The target is ribosome-binding factor A from Pseudomonadota.

Target sequence: MPREFSRALRVGEQIHRELAVLIRTELKDPGVGMITLGDVEVSRDLAYARVYFTVLGDDAARTASESALRRASGFLRRELGRRMRLRIVPELRFVYDDSQAHGDRLDALIAKALRQDRERHSED

Starting nanobody, numbered sequentially along the chain: EVQLVESGGGQVETGGSLRLSCQASGSISSFTWIAWFRQRPGKEREFVATISLRSNILTYGSSVKGRFTISRDNAKSTVYLQMNSLKPEDTAVYYCYADYFDNSSWGQGTQVTVSS

This is the structural model for those sequences.
């Protein structure tokens, strides 16, 4: 039986799907490598979306791809709004997903979990 | 909201093995992180292991690395913790934790007891 995801999770899944198509069709710059989208993290108020990505190619292709994504972010945001019929579309922040970024996310996850546990068990 | 149920705990002798399961009720997003934490007697919860479901990256706490293995079965919406070469200091309640940005869930825990 299907269970309802939180709205932020559902929007994140949809953004991932639509954005992969848009990037494939709209980023045709010759220097751009093959971009693979990773996780999409959407805030609960839908104001902000962090979009992780990797690039198949050398360092020049990575740099060109990151620049192309940053230049296209406003256009991609507008196209997402049209495709998803959102009145308020999250601001897109593209983050290259290297080992440092992954480690930072893990540290934040651990800190959040432990803080939440202490708050839940602070009552007498 | 994802509900998590741990199972597979029990008693085992030093050097033995157990496999814990964390089953999520309903579907889980590919963006979800699943982690195991444990609470040893008289201690606060501590990190044991995690898997990032989209990227399939596995990370372990230093005290369990090489002995514990985290894995998953997407068809069953289940994450496993294989615990080998168990020691008395592994005695704890083991908790499953799911994290998806500004949402999270804890399981109720399963007891693991390792006798000398």
């Amino acid at each position: 039986m299907p269970r309802e995801f939180s709205r932020a999770l559902r929007v994140g899944e949809q953004i991932h799907r639509e954005l992969a198509v848009l990037i494939r069709t709209e980023l045709k710059d010759p220097g751009v490598g093959m971009i693979t989208l990773g996780d999409v993290e959407v805030s609960r108020d839908l104001a902000y979306a962090r979009v992780y990505f990797t690039v198949l190619g050398d360092d020049a292709a990575r740099t060109a791809s990151e620049s192309a994504l940053r230049r296209a972010s406003g256009f991609l945001r507008r196209e997402l709004g049209r495709r998803m019929r959102l009145r308020i579309v999250p601001e897109l922040r593209f983050v290259y997903d290297d080992s440092q970024a992954h480690g930072d996310r893990l540290d934040a996850l651990i800190a959040k979990a432990l803080r939440q546990d202490r708050e839940r068990h602070s009552e007498d | 909201e994802v509900q998590l149920v741990e199972s597979g705990g029990g008693q085992v002798e030093t050097g033995g093995s157990l496999r814990l399961s964390c089953q999520a009720s309903g579907s889980i997003s590919s963006f979800t992180w699943i982690a195991w934490f444990r609470q040893r007697p008289g201690k606060e919860r501590e990190f044991v292991a995690t898997i990032s479901l989209r990227s399939n990256i596995l990370t372990y706490g230093s005290s369990v690395k090489g002995r514990f293995t985290i894995s998953r079965d997407n068809a069953k919406s289940t994450v496993y913790l294989q615990m080998n070469s168990l020691k008395p200091e592994d005695t704890a309640v083991y908790y499953c934790y799911a994290d998806y940005f500004d949402n999270s869930s804890w399981g109720q825990g399963t007891q693991v007891t390792v006798s000398s």

Every structure and binding outcome here comes from computation, with nothing measured in the lab.

Problem: Binder F31, in CDR1, rests against target G12, E13, H16, D39 and V40, while D102, in CDR3, meets target S43 and R44. What do F31->Y and D102->V do together?

Solution: The pair is expected to hurt. The variant cannot be placed reliably on the target, so contacts offer no explanation. The starting design remains the parent, the best so far.

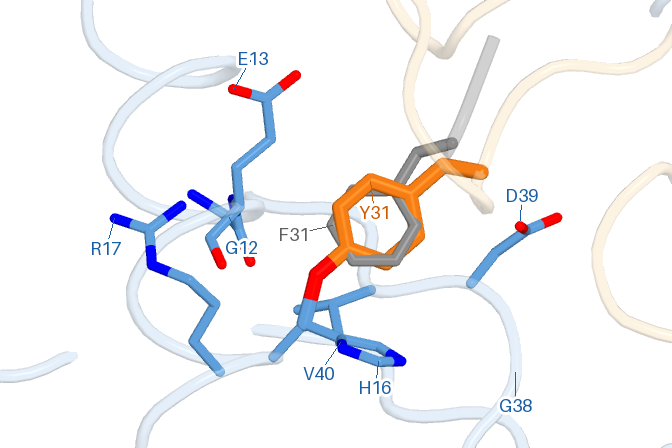
F31->Y near target E13, H16 and D39, with the old side chain gray, the new one orange and the target blue. Dashes in these pictures mark polar contacts in a single prediction; a bond that most other predictions lack is treated as absent in the text.

Problem: Binder N103, in CDR3, only grazes target K112. How does N103->F fare?

Solution: Predicted binding is much stronger, and this variant becomes the parent. The ring lies against target E4, F5 and R44, probably covering surface that a small amide could not. CDR1 contacts shift too: binder F31 reaches target F5, while binder S29 and S30 lose their hydrogen bonds to target E13.

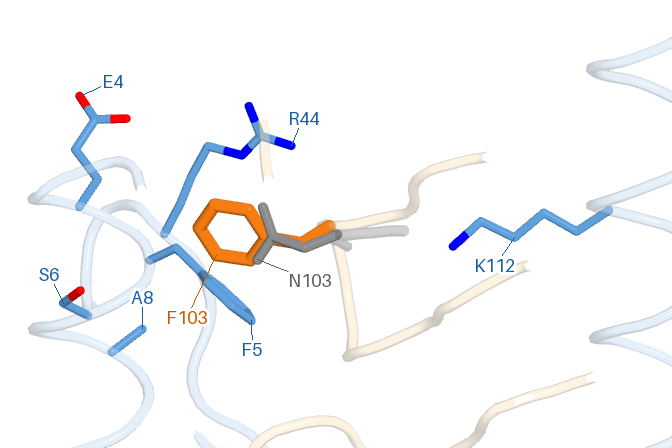
N103->F with target E4, F5, R44 and K112.

Problem: Binder S30 now sits against target L9. What happens with S30->I?

Solution: The result is a large predicted loss. Isoleucine adds target M1 and F5, but binder V2 and T32 lose contacts, and binder R54 loses a salt bridge to target E13. Branching so close to the backbone may push the loop out of position.

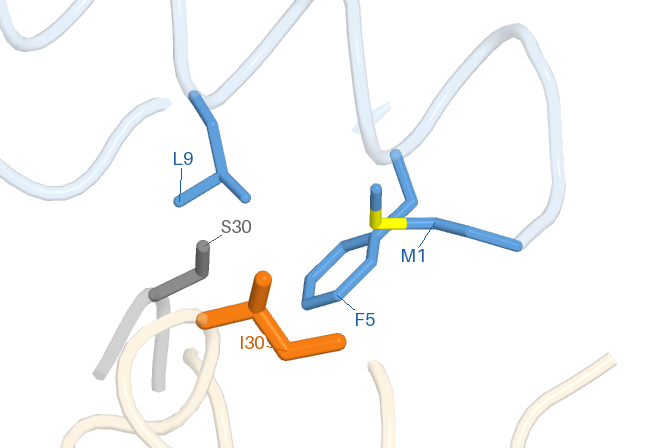
S30->I with target M1, F5 and L9.

Problem: Binder S52, in CDR2, just brushes target H102. What does S52->H do?

Solution: It is predicted to strengthen binding and is carried forward. Histidine lies against target H102 and hydrogen-bonds to target D39, while binder R54 moves its salt bridge from target E13 to D39. The polar ring seems to span a gap too wide for serine.

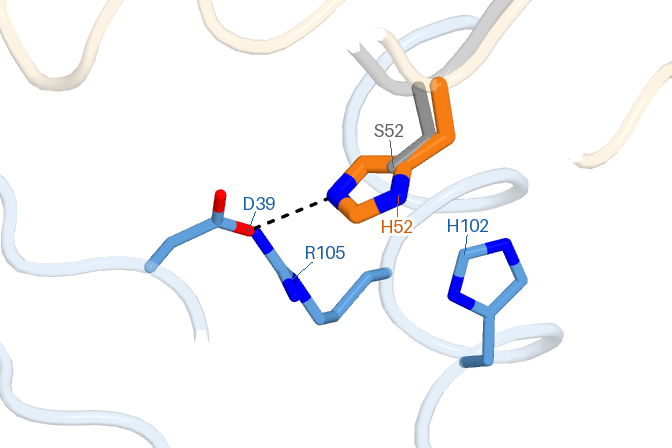
S52->H with target D39, H102 and R105.

Problem: Binder S30 still touches target L9. How does S30->R compare with the parent?

Solution: Predicted binding is essentially unchanged, so serine stays. Arginine keeps the L9 contact and hydrogen-bonds to target S6. A long, flexible side chain apparently fits, though its extra bond brings no clear benefit.

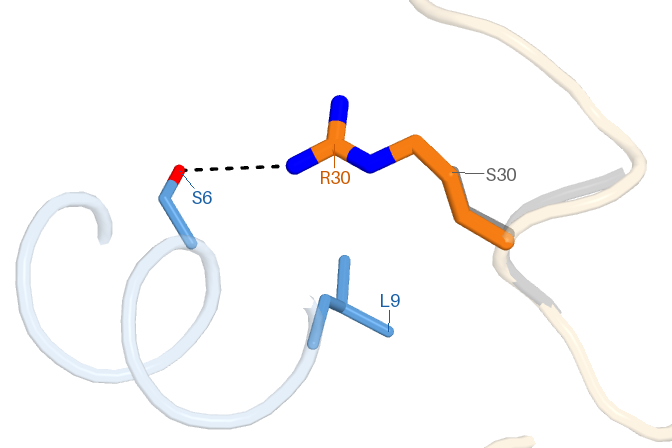
S30->R with target S6 and L9.

Problem: Binder I57, in CDR2, contacts target H102, and Y97, in CDR3, covers target L109 and A113. What comes of I57->R with Y97->N?

Solution: Predicted binding is reduced. Arginine still meets H102, but asparagine hardly reaches L109 and leaves A113. Uncovering that nonpolar helix surface is a plausible cost, though the two replacements cannot be judged separately.

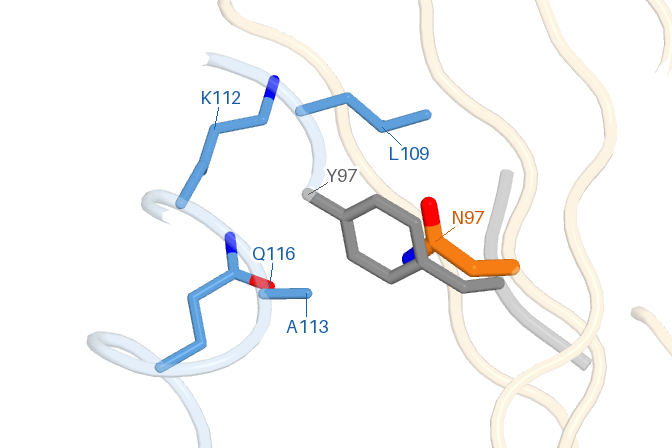
Y97->N with target L109, K112, A113 and Q116.

Problem: Binder D99, in CDR3, touches target L109 and forms a salt bridge with target K112. What is the effect of D99->P?

Solution: This replacement is predicted to weaken binding. Proline keeps L109 but loses K112, and binder F31 leaves target F5. The missing charge may not be the main cause, since proline also restricts the backbone and could reshape the loop.

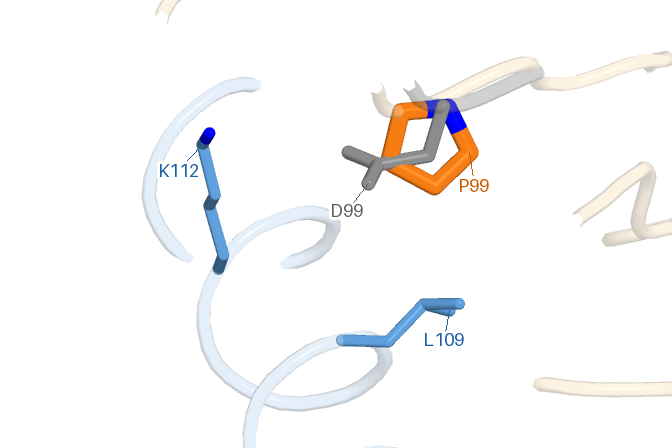
D99->P with target L109 and K112.

Problem: What if binder S30, beside target L9, is changed by S30->A?

Solution: There is no clear predicted change, and the parent is kept. Alanine still touches L9, suggesting that the serine hydroxyl contributes little.

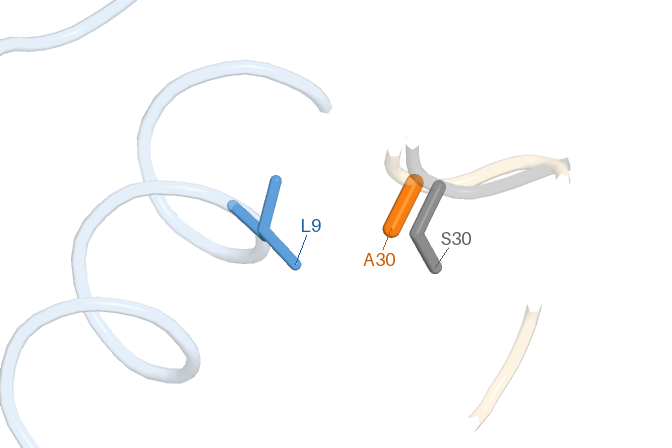
S30->A with target L9.

Problem: Binder N56, in CDR2, has no consistent contact with the target. Does N56->G matter?

Solution: Predicted binding stays about level, and asparagine remains. Glycine makes no lasting contact either, as fits a position outside the interface.

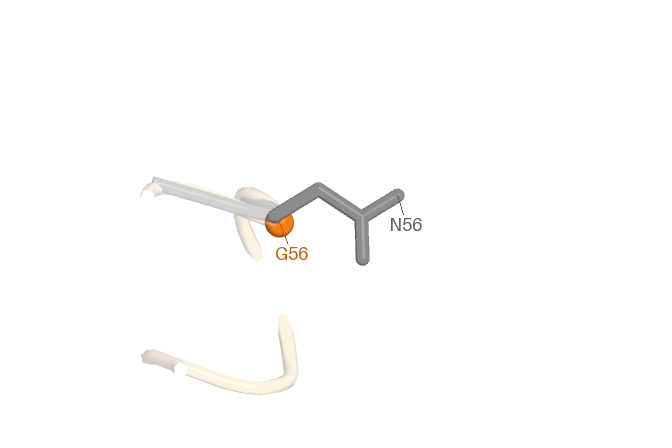
N56->G, with no target residue close enough to draw.

Problem: Binder D102 lies against target S43 and R44, holding R44 through a salt bridge and hydrogen bonds involving both backbones. How does D102->V do alone?

Solution: It is expected to make little difference and is not adopted. Valine gives up the salt bridge but still touches R44 and bonds to it through its own backbone. Binder Y100 and F103 gain contacts with target V40 and A8, respectively, which may compensate.

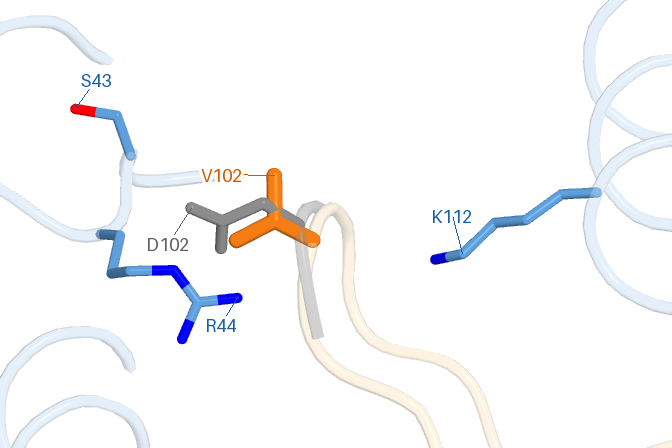
D102->V with target S43, R44 and K112.

Problem: Binder T59, in CDR2, touches target L106. Binder Y100, in CDR3, nestles against target F5, L9 and E41 and hydrogen-bonds to the backbone of target V42. What follows from T59->I plus Y100->R?

Solution: Predicted binding is far weaker. Isoleucine keeps L106, and arginine keeps F5 and the V42 bond but loses L9 and E41. Arginine may fill the ring's space poorly, although this pair does not isolate it.

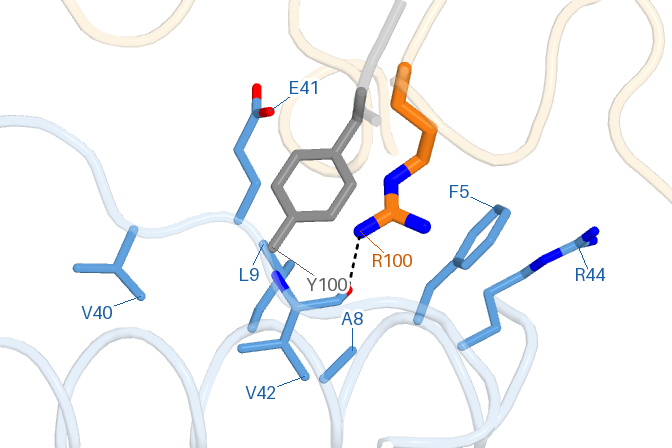
Y100->R with target F5, L9, E41 and V42.

Problem: Binder F101, in CDR3, lies across target E41, V42, S43, Y48 and R50, and its backbone hydrogen-bonds to target K112. What does F101->K do?

Solution: It is expected to hurt badly. Lysine retains only E41 and the backbone bond. A thin, charged chain probably cannot cover these strands as a flat ring does, even with an acidic residue nearby.

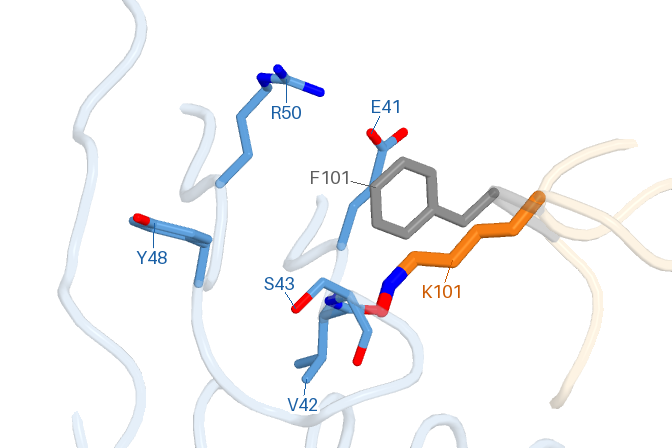
F101->K with target E41, V42, S43, Y48 and R50.

Problem: Binder H52 links target D39 and H102, while binder D102 holds target S43 and R44. How do H52->N and D102->E fare together?

Solution: The outcome is a predicted loss. Asparagine drops the D39 bond and only skims target H102 and R105. Glutamate keeps the hydrogen bonds to R44 but not the salt bridge. Since valine lost that bridge at no clear cost, position 52 is the likelier cause, though this is not established.

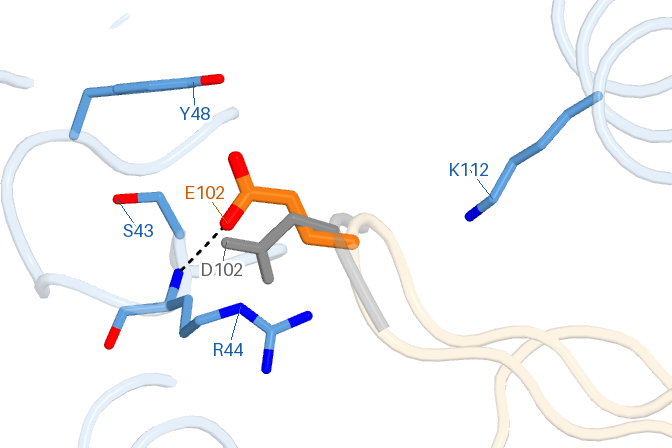
D102->E with target S43, R44, Y48 and K112.

Problem: Binder Y100 contacts target F5, L9, E41 and V42. What happens with Y100->A?

Solution: Predicted binding is weaker. Alanine retains just a faint contact with L9, and binder T32 loses its hold on target E41. The tyrosine likely both fills this space and supports neighboring CDR1.

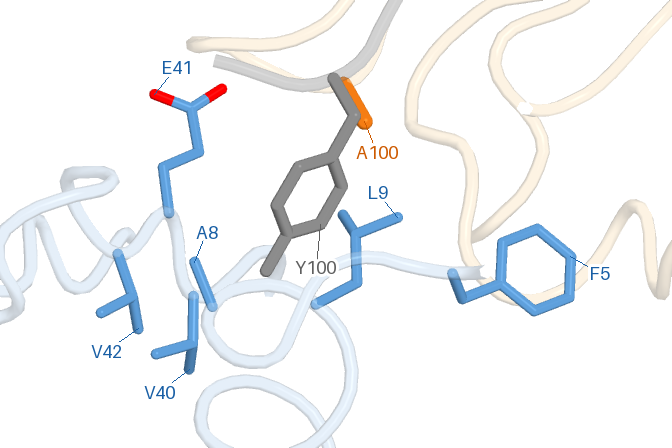
Y100->A with target F5, L9, E41 and V42.

Problem: Binder A35, at the end of CDR1, makes no lasting target contact. What does A35->W bring?

Solution: It brings a large predicted loss. Tryptophan reaches target L106, L109 and I110, but binder F37 loses target I110 and binder T50 loses target L106. The bulky ring probably crowds an interface that already fits closely.

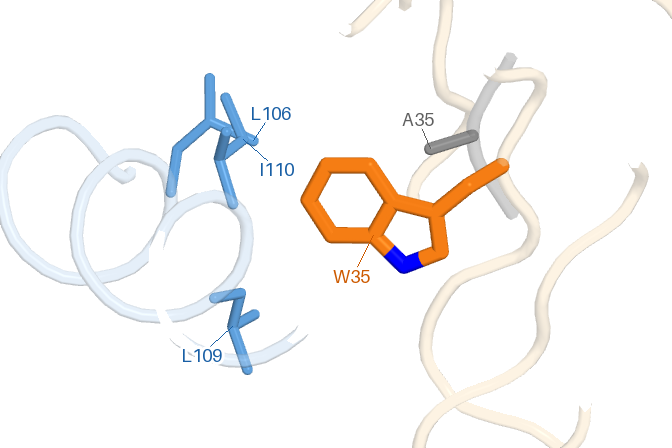
A35->W with target L106, L109 and I110.

Problem: Neither binder S27, in CDR1, nor L53, in CDR2, consistently touches the target. What do S27->Y and L53->I do?

Solution: Predicted binding is improved, and both pass into the new parent. Tyrosine lies against target M1, P2 and F5, while isoleucine stays out of contact. Covering the target's N-terminus could explain the gain, but neither replacement is tested alone.

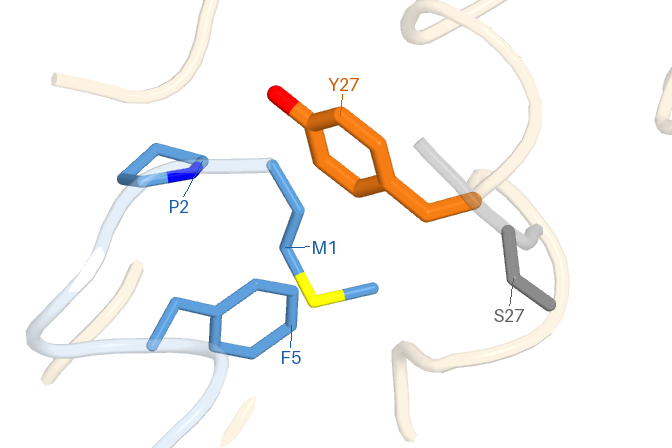
S27->Y with target M1, P2 and F5.

Problem: Binder F31 touches target F5. Binder D99 meets target L109 and pairs with target K112, but also sits near the like-charged target E41. How does F31->Y with D99->L turn out?

Solution: Predicted binding is about the same, so the parent stands. Tyrosine keeps F5, and leucine rests against L109 and K112. Nonpolar contact and relief from repulsion may offset the lost salt bridge, though the two replacements could also mask each other.

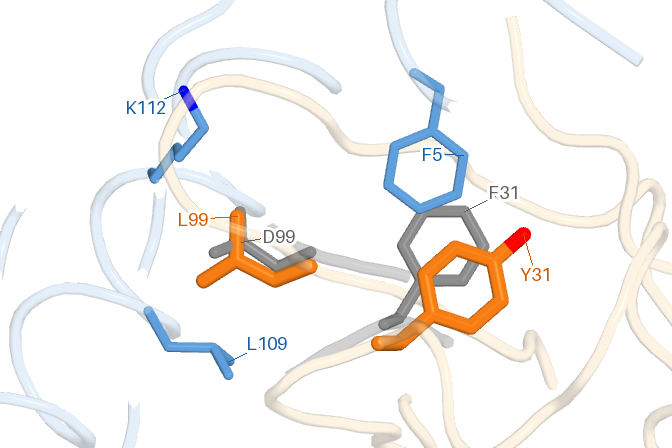
D99->L and F31->Y with target F5, L109 and K112.

Problem: Binder F101 spans target E41 to S43, Y48 and R50, with its backbone bonded to target K112. What about F101->P?

Solution: Predicted binding drops sharply. Proline touches only E41, and the K112 bond disappears. As with lysine, the likely cost is the loss of the broad aromatic face, perhaps compounded by a constrained backbone.

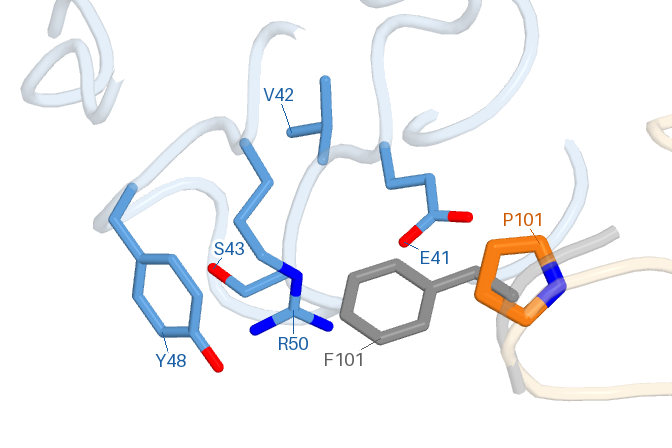
F101->P with target E41, V42, S43, Y48 and R50.

Problem: Binder Y100 sits among target F5, L9 and E41 and bonds to the target V42 backbone. What is the effect of Y100->L?

Solution: It is predicted to weaken binding greatly. Leucine scarcely reaches F5 and loses the rest. Hydrophobicity alone seems insufficient where tyrosine offers both a flat ring and a hydroxyl, although the contacts do not explain why leucine costs more than alanine did.

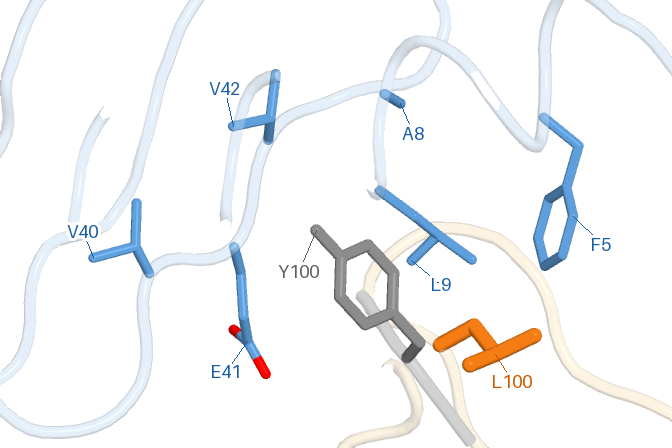
Y100->L with target F5, L9, E41 and V42.

The best design overall carries S27->Y, S52->H, L53->I and N103->F, and its predicted binding is much stronger than that of the starting nanobody.

Final sequence: EVQLVESGGGQVETGGSLRLSCQASGYISSFTWIAWFRQRPGKEREFVATIHIRSNILTYGSSVKGRFTISRDNAKSTVYLQMNSLKPEDTAVYYCYADYFDFSSWGQGTQVTVSS

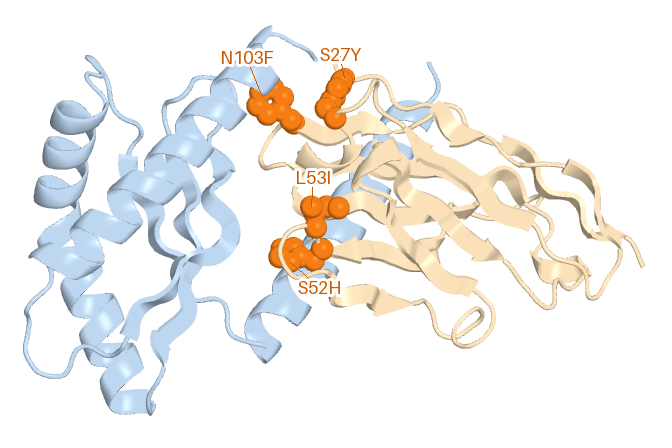
The final complex, with the target pale blue, the binder pale orange and side chains that differ from the start as orange spheres.

For this target, the predictions favor a run of aromatic residues in CDR3. Binder Y100 fits among target F5, L9 and E41 while bonding to the V42 backbone. Binder F101 covers the strands around target V42 and Y48, and binder F103 meets target E4, F5, A8 and R44. They also favor histidine at binder position 52, between target D39 and H102, and, less certainly, tyrosine at binder position 27 against the target's N-terminus.

The target helix running from H102 to R120 is met by binder W33, F37, F47, Y97 and W106, with salt bridges from binder E44 and R45 to target R118 and D117, respectively. Most of these positions are untested, but the modelled fit suggests keeping this largely aromatic surface and leaving binder position 35 small.

There is more freedom at binder position 56, at 30 (alanine or arginine) and at 102 (valine). The predictions argue against isoleucine at 30, proline at 99, tryptophan at 35, and giving up the rings at 100 and 101. New contacts are not enough by themselves: they seem most useful when they leave the neighboring ones largely in place.